# Swaps in a minibinder for a bacterial thioesterase-like protein

The target was a bacterial fluoroacetyl-CoA-specific thioesterase-like domain-containing protein.

Target sequence: MKIGIKGDTSFTVTKEMLASQDGDDTLEVFSTPTMVLKIERTAALSVLPFMEEGYTMVGVKIDVQHTAATLEGMKVFVHTELIDISENGKFLTFKAEVSNEKGVIGTGTHVRAIVNKKRFMEKLRAAVSEG

Starting binder: GELVNVDGRFDKRKNQLSFSYIKRGTLYRYAFTFEEPVTKAAAFKALLESIRELGLNVRRLTFQ

In silico complex, binder last:
Amino acid sequence: MKIGIKGDTSFTVTKEMLASQDGDDTLEVFSTPTMVLKIERTAALSVLPFMEEGYTMVGVKIDVQHTAATLEGMKVFVHTELIDISENGKFLTFKAEVSNEKGVIGTGTHVRAIVNKKRFMEKLRAAVSEG
Amino acid sequence: GELVNVDGRFDKRKNQLSFSYIKRGTLYRYAFTFEEPVTKAAAFKALLESIRELGLNVRRLTFQ
């Protein structure tokens, strides 16, 4: 796995992706939570060929600005790039840039951790059990 | 959930896995560009895992 892996996702904004669907917000614009979800998915999927059997990734940090609004029916483009791998290889840092047809609408960084799926769940279950 | 057709491709020259599907009338496109050689078999495995992570119910899968 090497720094520079790129992910690119595109889609058209649907009604289910609008801020007005997330609660009392009355704005019918592409929601920040959906933008964050698409960043996370794009980054995580971009490195799947390099994941060893029995390992997965968990989100650790999201630091994203949503700087412009997007309407239903507009296209959104999500771009991610792997910019850092920690010394022990556990933590992956991605930069993200999100755009619509008019320009950049969001930027930020995302950190994911590689974990052994079985070991992670065993440790978690043991910690929940006081026993 | 909605059944979708997934069209995937591995471009060895670009070192790129890409796929697309239509769900609820909307076209989704994904492309991942790698910095080191990836075999077509590894790319296909990553496509199958991507389908699982995205929660897609697949009617037809093509991979070229």

Every gain, loss and tie described here, like every structure, was estimated by computer rather than measured.

## R to D at position 29, F to I at position 32

On the binder's third strand, R29 paired backbones with target S10, near target K75, while F32 rested against target G7, L45 and S46. Swapping both was predicted to be severely damaging. No reliable binding arrangement emerged, so contacts could not explain why. The starting binder remained the working design.

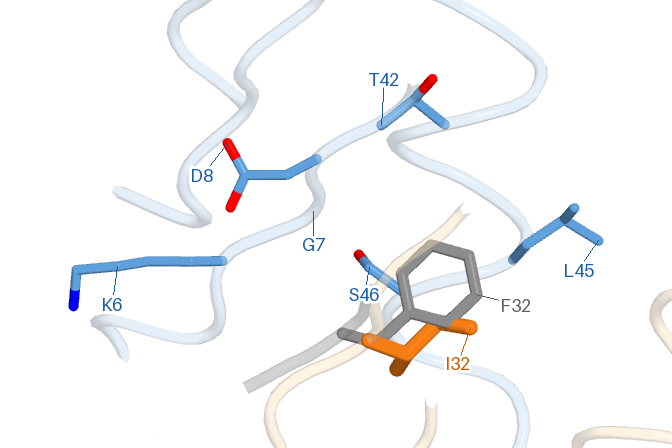
F to I at position 32, overlaid on the earlier pose, with the old side chain gray, the new one orange, and target residues including G7, L45 and S46 blue. These views use one predicted model apiece and draw its polar contacts as dashes; some don't hold up in repeat predictions, and the text doesn't count them.

## E to L at position 36, E to M at position 53

Binder loop residue E36 hydrogen-bonded to the backbone of target M1 and touched target K2 and F50. In the binder's helix, E53 lay against target L45. This candidate was expected to hurt badly.

L36 found no lasting partner, M53 met target R41, and the binder shifted, breaking its backbone bond to target S10. Leucine's side chain cannot hydrogen-bond, so a loosened loop may have contributed.

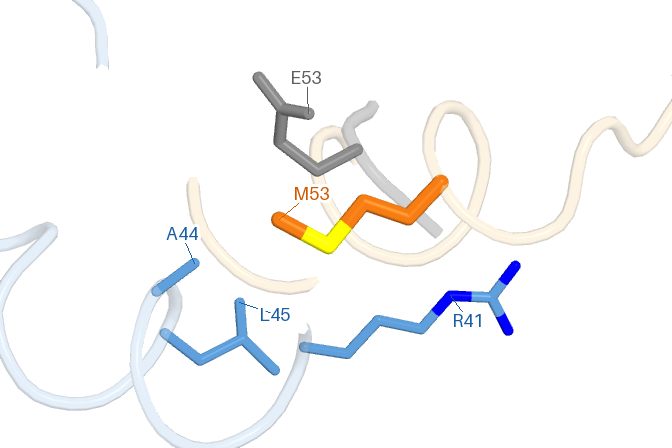
E to M at position 53, beside target R41, A44 and L45.

## T to V at position 26, Y to E at position 30

Along the binder's third strand, T26 touched target T12 and T14, and Y30 touched target T9 and L45. The swaps were predicted to be highly damaging.

E30 formed salt bridges with target K38 and R41 but left L45, V26 lost target T12, and the strand pairing slipped. The new charge pairs apparently could not make up for the lost packing.

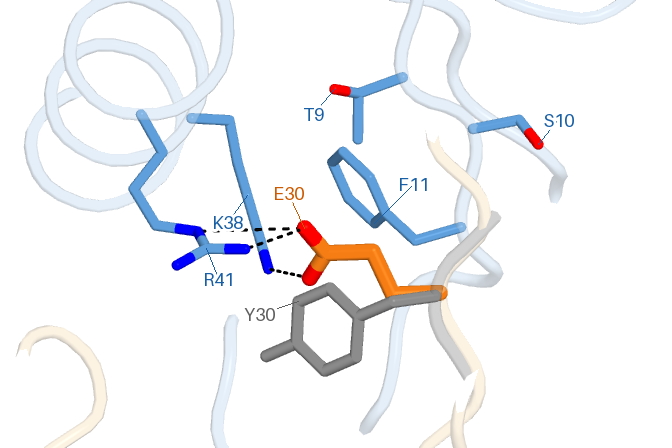
Y to E at position 30 near target T9, K38 and R41, with the old binder overlaid on the new pose.

## F to W at position 32, A to Y at position 46

Binder F32 sat between the target's strand at G7 and its helix at L45 and S46, while A46, on the binder's helix, touched target P49. Enlarging both was expected to hurt greatly. The candidate had no dependable pose, leaving crowding a plausible but unconfirmed cause.

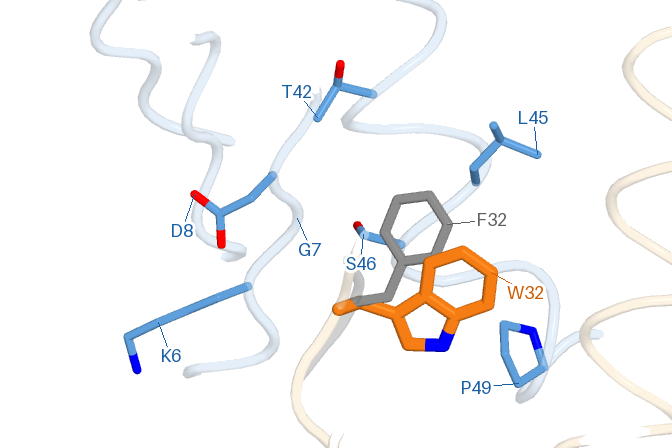
F to W at position 32, among target G7, L45, S46 and P49.

## Y to F at position 30, E to I at position 53

Binder Y30 and E53 both leaned on target L45, with Y30 also reaching target T9. The predicted effect was severely damaging.

The binder docked differently, with F30 against target G7, L45 and S46, where its own F32 had been, and I53 against target L48 and P49. Without its hydroxyl, the ring may have preferred that neighboring site.

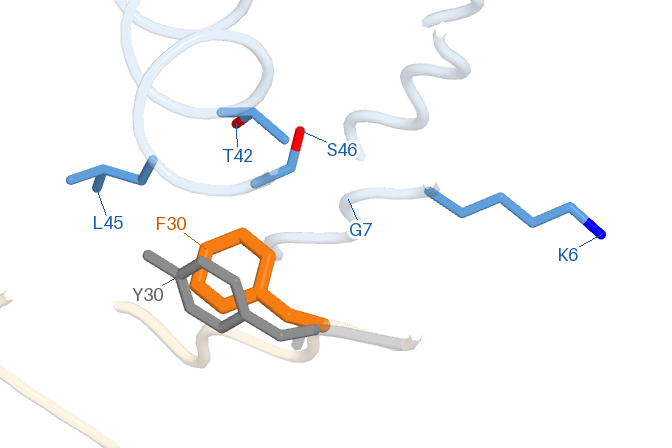
Y to F at position 30 near target G7, L45 and S46, with the old binder overlaid on the new pose.

## R to Y at position 29, E to L at position 53

Binder R29 paired with target S10 but held a positive charge near target K75, and binder E53 set an acidic side chain against target L45. These swaps were predicted to be advantageous, and both entered the working design.

Y29 kept the backbone bond, while L53 touched target L45 and L48. Less repulsion, a better hydrophobic match, or both could explain the gain.

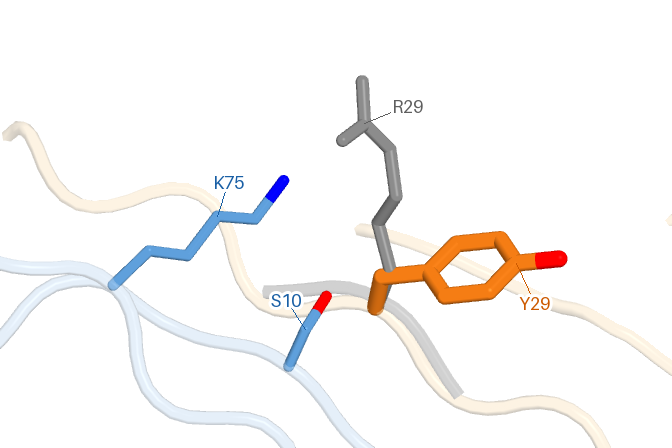
R to Y at position 29, beside target S10 and K75.

## Y to L at position 28, F to L at position 32

Binder Y28 covered target F11 and M17, and binder F32 covered target G7, L45 and S46. Trading both rings for leucine was expected to hurt substantially.

L28 no longer reached target M17, L32 lost target G7, and the binder's helix gave up some contact with target L48. Leucine probably filled these sites less completely than a broad ring.

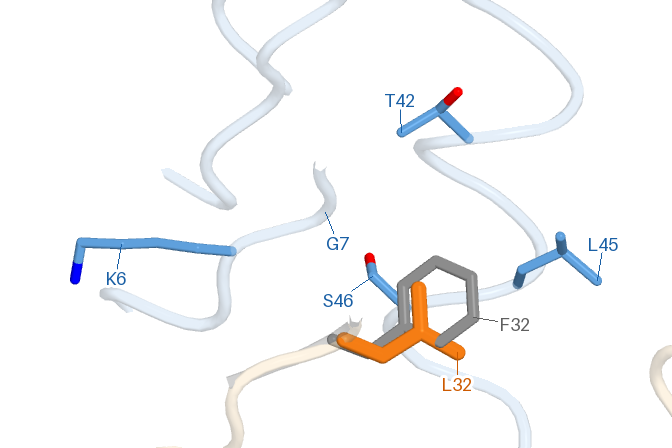
F to L at position 32, with target G7, L45 and S46.

## Y to L at position 29, R to E at position 52

Binder Y29 paired backbones with target S10, and R52, on the binder's helix, sat near the like charge of target K117. The candidate was predicted to be tolerated, without a gain, and was not kept.

L29 preserved the pairing, and E52 had no consistent partner. A bond made through the backbone presumably needed no ring at position 29.

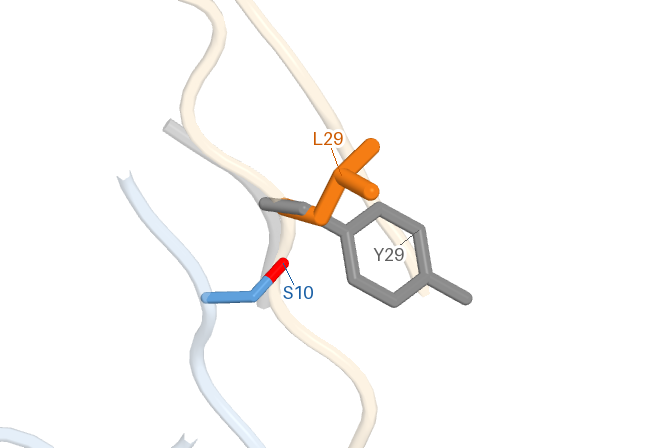
Y to L at position 29, opposite target S10.

## Y to F at position 29, A to K at position 46

Binder Y29 bonded to target S10, while the small binder A46 tucked against target L48 and P49. Together, the swaps were predicted to be very damaging.

No trustworthy pose resulted. Since position 29 had accepted quite different residues, the likelier problem was a long, charged lysine facing a snug nonpolar patch.

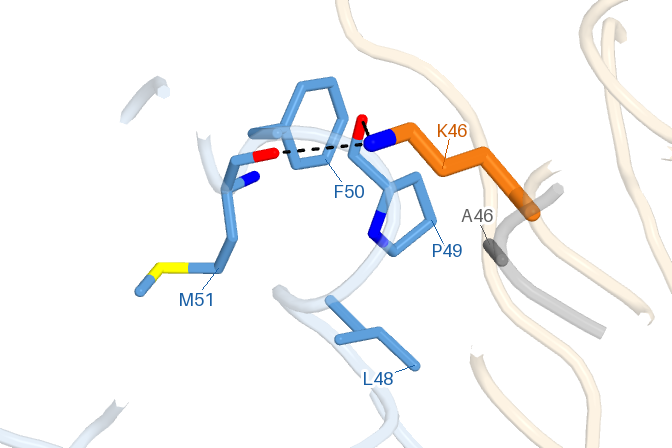
A to K at position 46, near target L48, P49 and F50.

## T to D at position 33, E to F at position 36

Binder T33 paired backbones with target K6, and binder E36 held target M1, K2 and F50. Replacing them was expected to hurt severely.

The binder's placement was too uncertain to interpret. On general grounds, aspartate suits strands poorly, and phenylalanine cannot reproduce glutamate's hydrogen bonding.

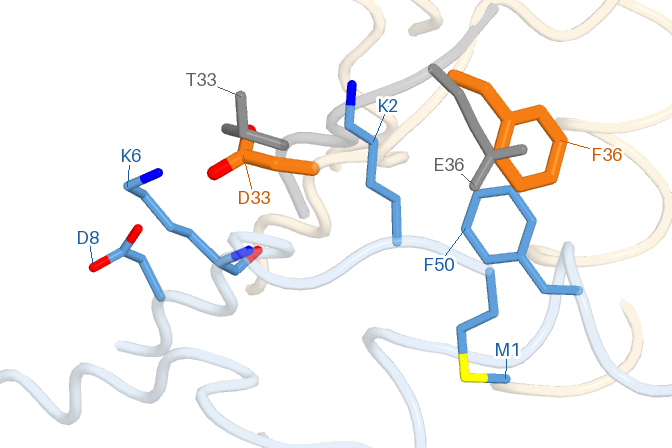
E to F at position 36 and T to D at position 33, overlaid on the earlier pose near target M1, K2, K6 and F50.

## Y to R at position 29, L to I at position 53

Binder Y29 paired with target S10, and binder L53 touched target L45 and L48. This candidate was expected to help, and it became the working design.

The partners stayed the same, so contacts did not explain the gain. However, the binder now differed from the start only by I53, which isolated that residue as an improvement over glutamate, probably because it suited the target's leucines. It also differed from the earlier F30 candidate only at position 30, tracing that setback to the missing hydroxyl.

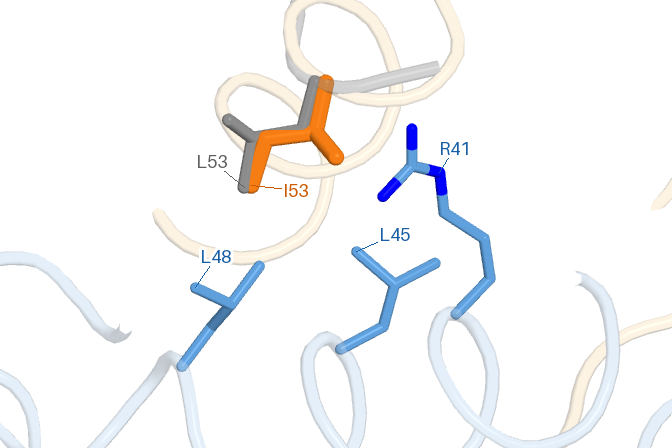
L to I at position 53, beside target R41, L45 and L48.

## E to Q at position 35, E to D at position 36

In the binder's loop, E35 touched target G4 and formed a salt bridge with target K6, while E36 bonded to the backbones of target M1 and K2. The pair was predicted to be neutral and was not adopted.

Q35 hydrogen-bonded to the backbone of target G4. D36 kept the bond to target M1 and formed a salt bridge with target K2. One set of polar contacts seemingly substituted for another.

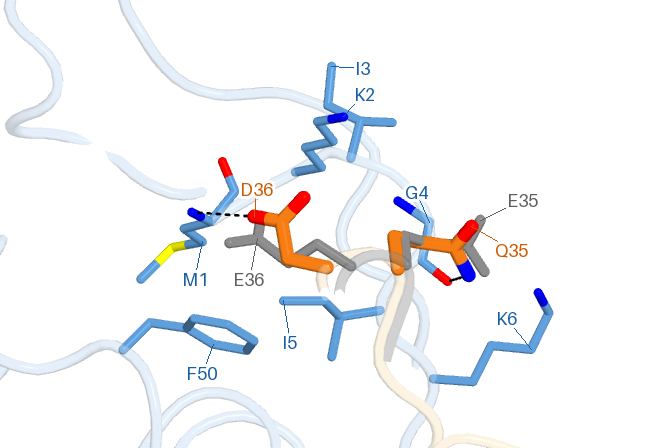
E to D at position 36 and E to Q at position 35, with target M1, K2, G4 and K6.

## F to Y at position 32, V to F at position 38

Binder F32 nestled against target G7, L45 and S46, and binder loop residue V38 touched target P49 and F50. These swaps were predicted to be strongly damaging.

Y32 lost target G7. F38 kept its partners, but binder E36 lost target F50 and its bond to target K2. The hydroxyl may have fitted poorly, or the new ring may have displaced the loop.

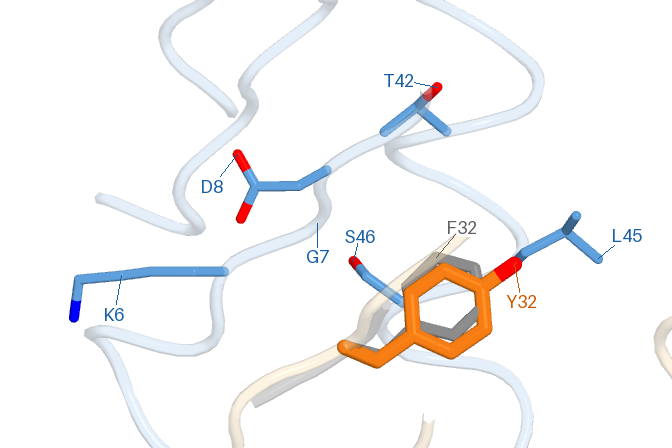
F to Y at position 32, among target G7, T42, L45 and S46.

## R to E at position 29, F to Y at position 34

Binder R29 paired with target S10, and F34, further along the strand, lay on target P49 and F50. The combination was predicted to be advantageous, and both swaps were carried forward.

E29 added a hydrogen bond to target S10 and a salt bridge to target K75, while Y34 extended its packing to target I5. Better polar matching and a longer reach were both plausible contributors.

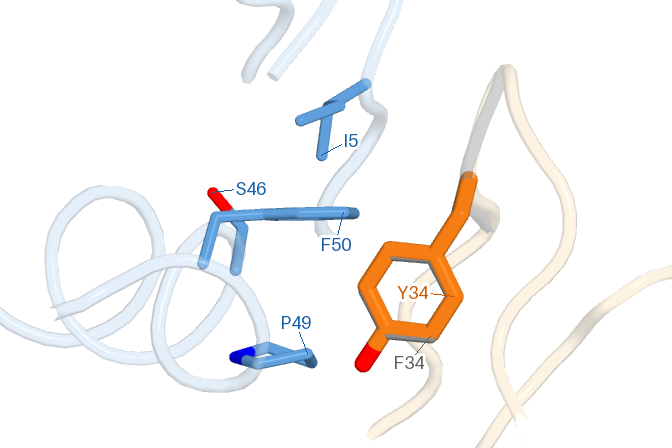
F to Y at position 34, near target I5, P49 and F50.

## Y to N at position 28, F to H at position 32

Binder Y28 rested on target F11 and M17, and binder F32 on target G7, L45 and S46. The more polar replacements were expected to hurt.

N28 only grazed target S10 and F11, H32 lost target G7, and binder T26 let go of target T14. Reduced coverage of nonpolar surface was the likely cost.

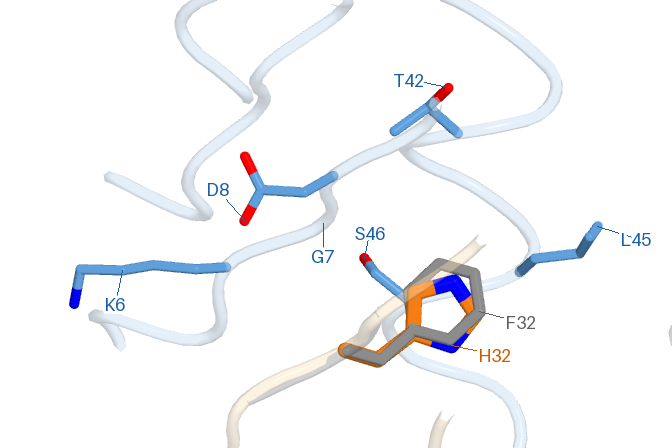
F to H at position 32, with target G7, L45 and S46.

## T to Q at position 33, L to E at position 54

Binder T33 paired backbones with target K6, and L54, on the binder's helix, touched target L45. The swaps were predicted to be tolerated, leaving the working design unchanged.

Q33 maintained the pairing. E54 traded its packing for a salt bridge with target R41, which binder I53 now touched too. These contacts may have offset the loss of leucine.

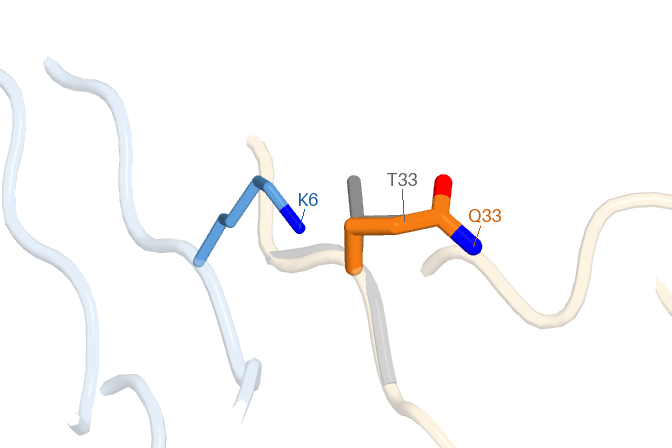
T to Q at position 33, opposite target K6.

## E to I at position 29, Y to W at position 34

Binder E29 engaged target S10 and K75, while binder Y34 covered target I5, P49 and F50. This candidate was predicted to be damaging.

I29 retained only the backbone bond. W34 kept its packing partners and bonded to the backbone of target S46, but binder A46 lost target L48. Either the missing polar contacts or the bulkier ring could have been responsible.

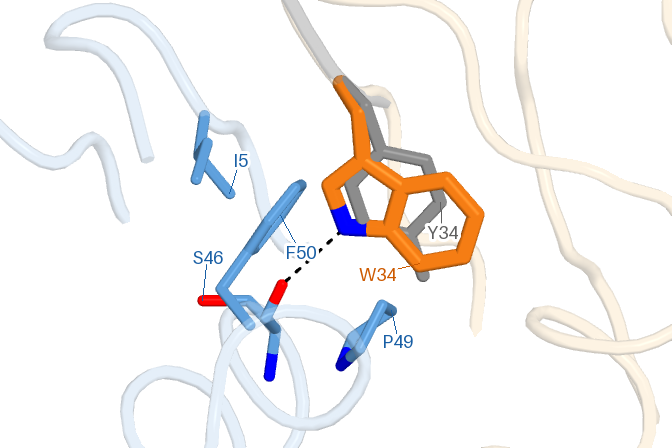
Y to W at position 34, among target I5, S46, P49 and F50.

## E to T at position 29, E to Q at position 35

Binder E29 and E35 formed salt bridges with target K75 and K6, respectively. Removing both charges was expected neither to help nor to hurt, and the working design stood.

T29 kept both kinds of hydrogen bond to target S10, and Q35 bonded to the backbone of target G4. The salt bridges appeared dispensable when neutral side chains could still hydrogen-bond.

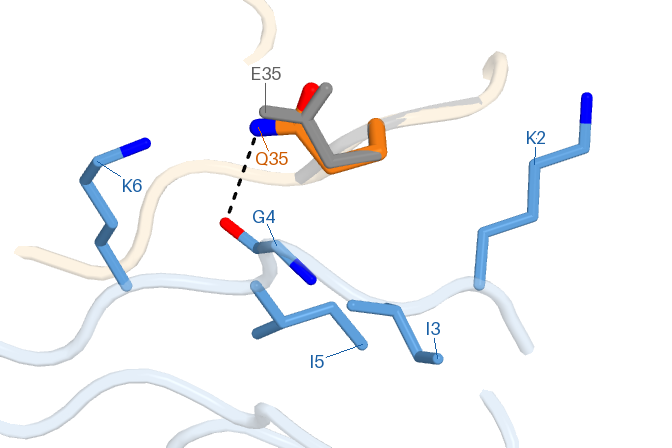
E to Q at position 35, beside target G4 and K6.

## The resulting design

The best design overall carried R to E at position 29, F to Y at position 34 and E to I at position 53. Together these were predicted to be highly advantageous over the start, with a confidently modelled interface.

Final binder: GELVNVDGRFDKRKNQLSFSYIKRGTLYEYAFTYEEPVTKAAAFKALLESIRILGLNVRRLTFQ

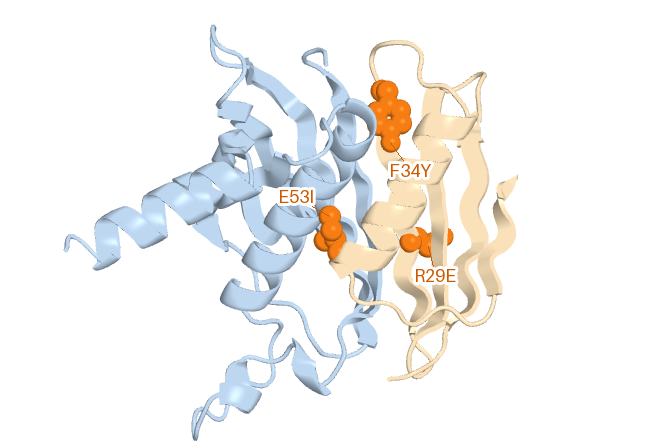
The final complex, with the target pale blue, the binder pale orange and side chains that differ from the start as orange spheres.

## What this target wants from a binder

The predictions favored a binder strand whose positions 29, 31 and 33 paired backbones with target S10, D8 and K6. Side chains could vary at 29 and 33, and the best-placed candidates had glutamate or threonine hydrogen-bonding from 29.

The alternating binder positions favored aromatic rings: Y28 on target F11 and M17, Y30 on target T9 and L45, F32 on target G7, L45 and S46, and Y34 on target I5, P49 and F50. In the binder's helix, isoleucine at 53 suited target L45 and L48, and alanine was preferred at 46. Loop positions 35 and 36 did well with polar side chains that could bond to the target's N-terminal segment.

The predictions argued against removing the hydroxyl of binder Y30. Every candidate that replaced binder Y28 or F32, enlarged A46 or V38, or made position 36 hydrophobic also fared worse. Those swaps are best avoided, although each came with a second change that may have shared the blame.